# Mutating a minibinder against a Nocardia cyclase

The starting design was a 64-residue minibinder that lay against a cyclase from Nocardia, holding on through a strand, two helices and their neighbouring loops.

Target sequence: MTVQVAGDAPGSAASGSAVAITLTPAQESVPGSSNGFTVNNIHDLKVVTPDPTNATVTSASLSGGTVAGTVDTSGGVVTMSVPGPIAGGSTFTLPAETINTTAGTSGSITTTYAGTSYSDPGMTLTSNVQGPLGPLDVPISCYPSPAPTFTTTTIGG

Starting binder: QTVKFPKARASLKAKTPEQQKLFEKIMKKAAKKGLKVSVTKDKDGNLVYFIESDDPWAWLYLDD

Predicted complex (target, then binder):
Amino acid sequence: MTVQVAGDAPGSAASGSAVAITLTPAQESVPGSSNGFTVNNIHDLKVVTPDPTNATVTSASLSGGTVAGTVDTSGGVVTMSVPGPIAGGSTFTLPAETINTTAGTSGSITTTYAGTSYSDPGMTLTSNVQGPLGPLDVPISCYPSPAPTFTTTTIGG
Amino acid sequence: QTVKFPKARASLKAKTPEQQKLFEKIMKKAAKKGLKVSVTKDKDGNLVYFIESDDPWAWLYLDD
Repeated sequence: MTVQVAGDAPGSAASGSAVAITLTPAQESVPGSSNGFTVNNIHDLKVVTPDPTNATVTSASLSGGTVAGTVDTSGGVVTMSVPGPIAGGSTFTLPAETINTTAGTSGSITTTYAGTSYSDPGMTLTSNVQGPLGPLDVPISCYPSPAPTFTTTTIGG
Repeated sequence: QTVKFPKARASLKAKTPEQQKLFEKIMKKAAKKGLKVSVTKDKDGNLVYFIESDDPWAWLYLDD
């Protein structure tokens, strides 16, 4: 799956200052029908963002997009959840994700998506597909390779 | 920047013998197209078939 993401953050920040980072995904498509299968919808989409390096997450929020979602900041990650359903044969745009942080003492604040394997994926969803034997749910697990860097903020004193 | 999730795995869980036969056909087509395929059993004994590709939808576009 190809996800275009625009990252917005300051290029530099003072130690201990507030730093807001916004990740904005572009429009995506859900397939319709092929080879006797029809995608009815996708649902329970999750995108996991590890906490930015050298910063402490204070809050996160979602804005925009064409689908509703929630964000959770527990556990050293920021998790966006989109229950759907999102119709097969349609397009959708995930909400922009703003992560509010306090800069650490030194280094760089960097952002990425999670995922190192299919057992530790950064993006998951379930597709509901009408096949020749009736409907079925097909879980899909994705991880980035190589891991992206969306933003870099240098901490200066 | 453009980020790709080029490592995608679709999971097909067979709950009936008919689904097992269907998914085995899908696995054979996927393997012929060069996609990485595998199978395991879950804790209930059901066969779960995996297709790994750069496109999470690749299993939909397998021709006869």

The binder's first strand made backbone hydrogen bonds with target Pro139, Ser141 and Tyr143. Just before that strand, binder Phe5 nestled among target residues including Val3, Tyr113 and Met123. The first helix touched the target loop around Leu133, while the second set Trp57, Trp59 and Leu60 against a largely hydrophobic surface.

All structures and outcomes here were predicted by computer, and no binding was measured. Each design was built from and compared with the best so far, called the reference.

## F5L/E18V

With F5L/E18V, the design came out level with the start in the prediction and was not kept. Leucine at binder position 5 still touched target Val3 and Met123, but lost Met1, Tyr113 and Cys142. Binder Val18 met target Leu133 as glutamate had. The thinner packing did not explain the tie.

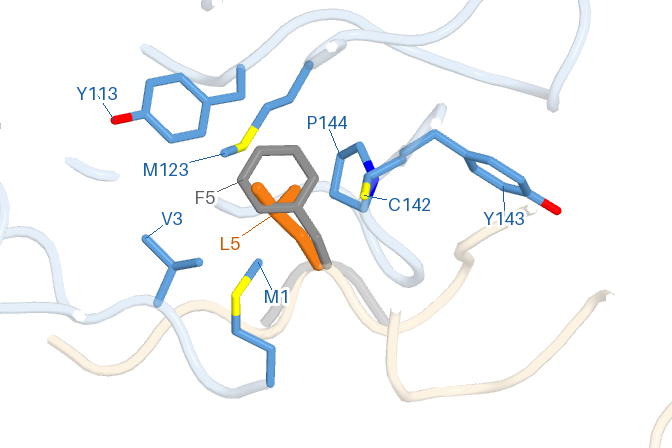
F5L, with the old side chain gray, the new one orange and target residues, including Val3, Tyr113 and Met123, blue. Here and below, any dashes link polar atoms that lie close in one sampled model; only those that persist from model to model count as bonds in the text.

## Q19H/L60T

Q19H/L60T made little difference to predicted stability, so the start remained the reference. Binder His19 rested against target Leu133, which glutamine had only grazed. Binder Thr60 gave up leucine's packing against target Pro31 and Phe37 but formed a backbone hydrogen bond with Phe37. Gains and losses may have cancelled.

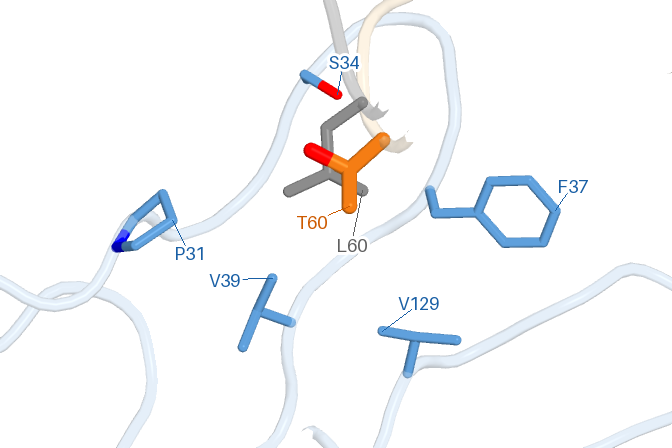
L60T beside target Pro31, Ser34 and Phe37.

## Q19Y

Q19Y was predicted to stabilize the complex and became the reference. Where glutamine had hardly reached the target, binder Tyr19 lay against target Leu133, Gly134 and Leu136 and hydrogen bonded to the backbone of the first two. Tyrosine probably suited this loop because its ring could cover the leucines while its hydroxyl met exposed backbone.

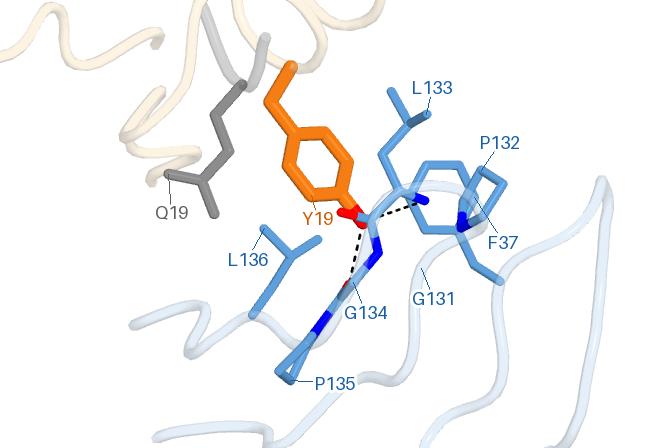
Q19Y with target Leu133, Gly134 and Leu136.

## K7R/Y19Q

The K7R/Y19Q design came out behind in the prediction. Binder Arg7 kept lysine's contacts with target Tyr118, Tyr143 and Ser145, whereas Gln19 lost the hydrogen bonds to the loop and touched only target Leu133. Since this undid the previous gain, removing tyrosine was the likelier cause.

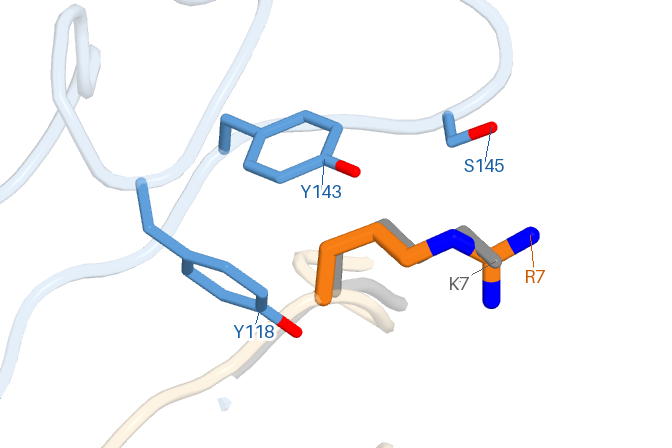
K7R alongside target Tyr118, Tyr143 and Ser145.

## K7F/S11K

Together, K7F/S11K were predicted to destabilize the complex. Binder Phe7 had the same partners as lysine, and Lys11, like serine, touched target Pro139 and bonded to its backbone. With the strand pairing intact, the contacts offered no explanation, and neither mutation could be singled out.

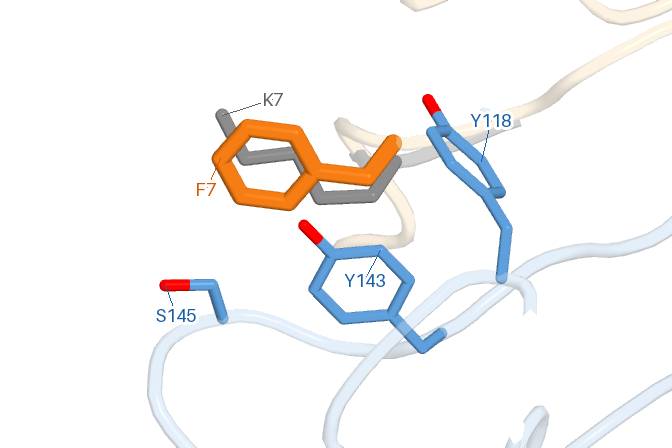
K7F with target Tyr118, Tyr143 and Ser145.

## A8S

A8S tied with the reference in the prediction and was left aside. Binder residue 8 hydrogen bonded to target Tyr118 through its backbone, which serine could supply as well as alanine. The added hydroxyl found no new target partner.

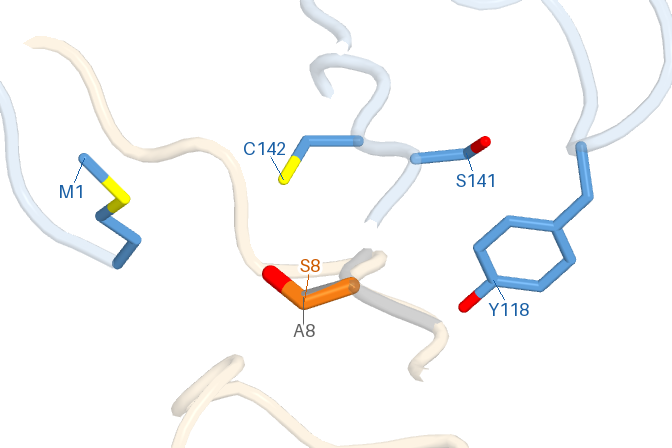
A8S near target Tyr118, Ser141 and Cys142.

## S11I/Y19Q

The prediction put S11I/Y19Q behind the reference. Binder Ile11 preserved serine's contacts with target Pro139, while Gln19 again lost the loop hydrogen bonds and the packing against target Gly134 and Leu136. The recurring loss pointed toward position 19, though isoleucine's own effect was not isolated.

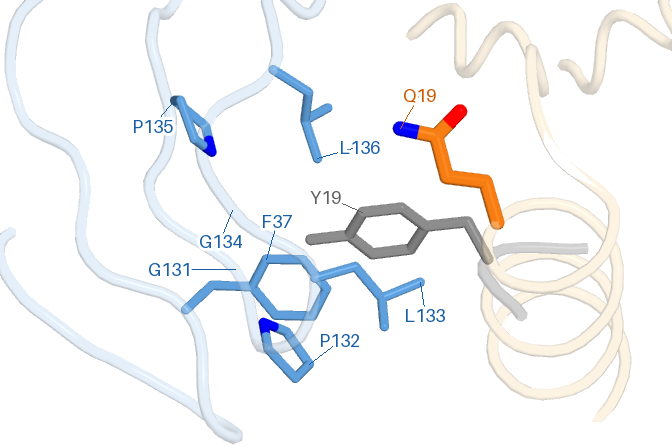
Y19Q facing target Leu133, Gly134 and Leu136.

## A10G

A10G was predicted to destabilize the complex. Binder Ala10 had only brushed target Val138, Pro139 and Ile140, and glycine still brushed the last two. So small a change in contact explained little; glycine's flexibility may instead have loosened the strand that paired with the target.

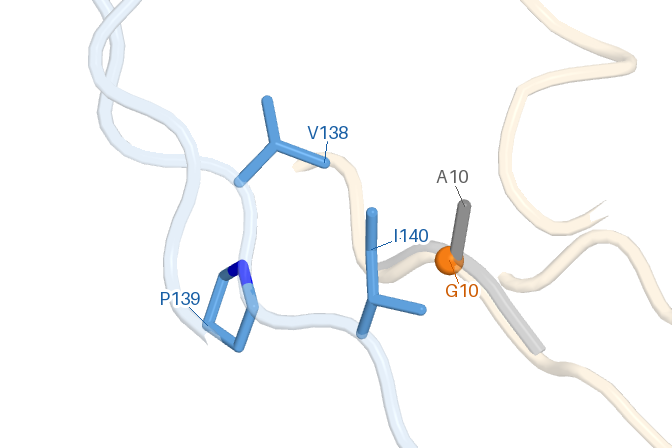
A10G opposite target Val138, Pro139 and Ile140.

## Y19I

With Y19I, the design fell behind in the prediction. Binder Ile19 retained hydrophobic contact with target Leu133 and Leu136, but lost Gly134 and both of tyrosine's hydrogen bonds. This suggested that a greasy side chain alone could not replace tyrosine's reach and hydroxyl.

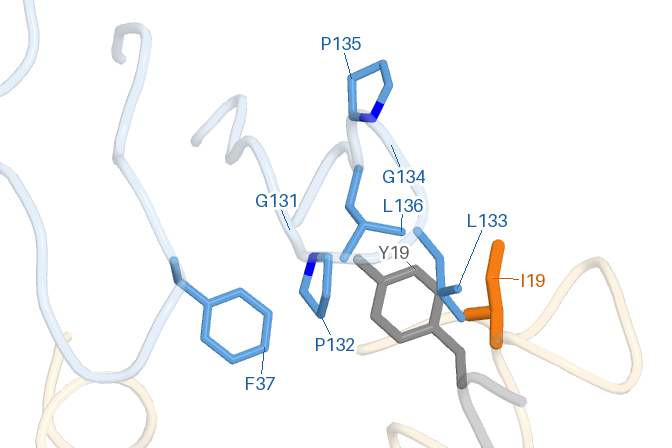
Y19I beside target Leu133, Gly134 and Leu136.

## L60F

Predicted stability stayed about the same with L60F, which was not carried forward. Binder Phe60 kept leucine's partners and added packing against target Gly32, Ser33, Ser34 and Val39. Much of that extra surface came from small or polar loop residues, which perhaps had little to offer an aromatic ring.

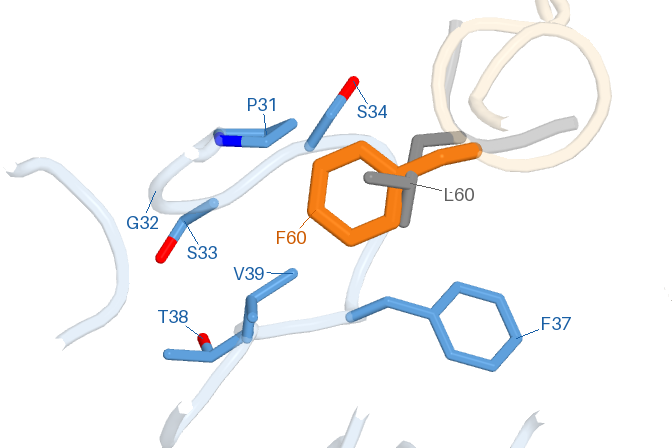
L60F among target Pro31, Ser34, Phe37 and Val39.

## F5H/R9F

F5H/R9F was predicted to destabilize the complex severely. Binder His5 lost phenylalanine's whole hydrophobic cluster and its backbone bond to target Met1, merely skimming target Ser145. Binder Phe9 kept arginine's contacts with target Tyr118 and Ser141. Leucine had been tolerated at position 5 in another pair, so histidine's polarity was a plausible cause, though R9F may have contributed.

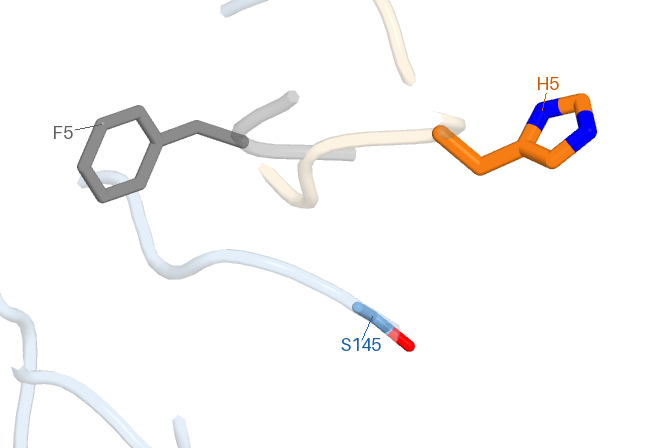
F5H near target Ser145, with the old binder laid onto the new pose.

## K4Y/L22M

K4Y/L22M came out ahead in the prediction, and both mutations joined Q19Y in the reference. Binder Tyr4 leaned on target Gln4, whereas lysine had touched target Thr2. Binder Met22 kept leucine's contacts with target Pro132 and Leu133 and also reached Phe37, perhaps helped by its longer, flexible chain. Binder Phe5 additionally gained packing against target Met1 and Gly122. Either mutation, or both, could have supplied the benefit.

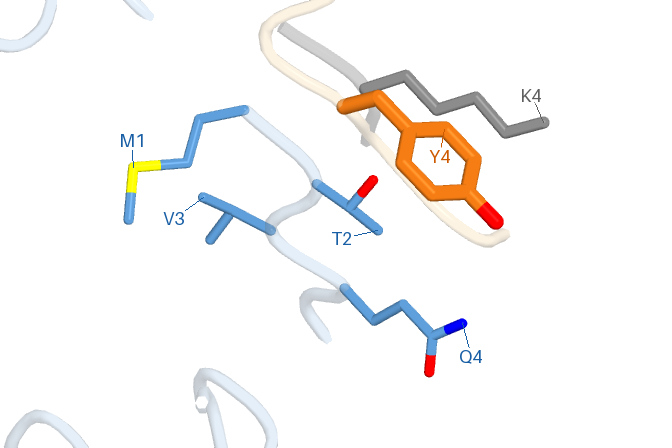
K4Y alongside target Thr2, Val3 and Gln4.

## E18Y

E18Y trailed the new reference in the prediction. Binder Tyr18 added target Pro132 to glutamate's contact with Leu133. However, binder Tyr19 lost its packing against target Gly134, and binder Met22 lost target Leu133. The extra ring may have crowded its neighbours along the loop.

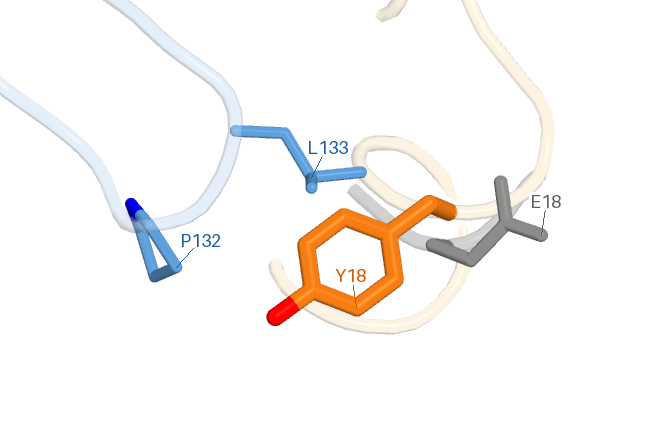
E18Y against target Pro132 and Leu133.

## R9Q/W59R

The R9Q/W59R design came out far behind in the prediction. Binder Gln9 preserved arginine's contacts. Binder Trp59 had covered target Phe37, Val129 and Val138, but arginine left these for Pro31 and Ser34. Offering a charge to that hydrophobic patch probably did most of the damage, although W59R was never tried alone.

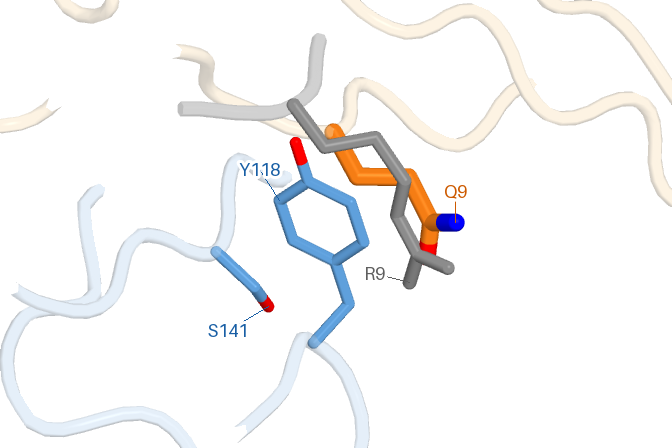
R9Q with target Tyr118 and Ser141.

## L12W

For L12W, the prediction was a less stable complex. Binder Trp12 reached target Leu136 as well as leucine's partner, Val138. Nearby, binder Ser11 and Tyr19 lost packing against target Pro139 and Gly134, respectively, although Tyr19 gained a hydrogen bond to target Pro135. The bulkier side chain may have disturbed the local fit.

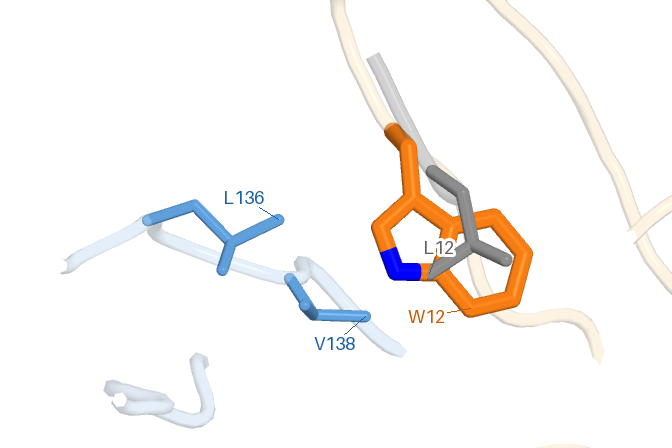
L12W beside target Leu136 and Val138.

## R9K/F23Y

R9K/F23Y was predicted to destabilize the complex. Binder Lys9 matched arginine's contacts, but Tyr23 scarcely met target Leu136, where phenylalanine had rested. Binder Tyr19 also lost packing against target Gly134 and Leu136 while gaining a bond to the Pro135 backbone. The new hydroxyl may have unsettled this hydrophobic corner, though the two mutations were not separated.

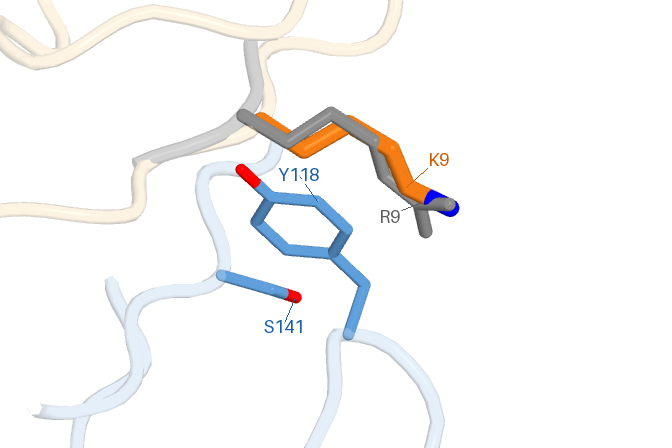
R9K next to target Tyr118 and Ser141.

## K4Y/Q19Y/L22M

The best design overall carried K4Y/Q19Y/L22M and came out ahead of the start, with a confidently predicted interface.

Final binder: QTVYFPKARASLKAKTPEYQKMFEKIMKKAAKKGLKVSVTKDKDGNLVYFIESDDPWAWLYLDD

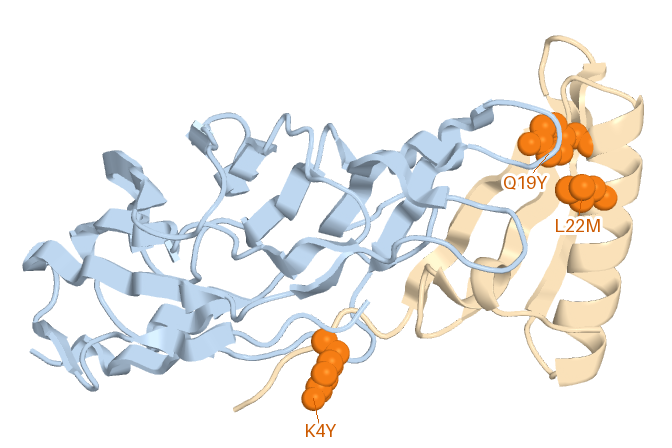
The final complex, with the target pale blue, the binder pale orange and the K4Y/Q19Y/L22M side chains as orange spheres.

The predictions favored a binder that paired residues 7 to 11 with the target's strand and flanked them with hydrophobic anchors. Binder Phe5 filled the cluster around target Met123, Trp59 covered target Phe37, Val129 and Val138, and Trp57, never mutated, lay against target Ile42 and Ile140. The clearest preference was for tyrosine at binder position 19, combining packing with hydrogen bonds to the target loop. Binder Tyr4 and Met22 were favored as a pair, while position 60 accepted varied side chains.

The predictions argued against glycine at binder position 10 and against bulkier rings at 12 and 18, even when these added contacts. On the less direct evidence of paired mutations, they also favored keeping binder positions 5, 23 and 59 hydrophobic and avoiding added polarity or charge there.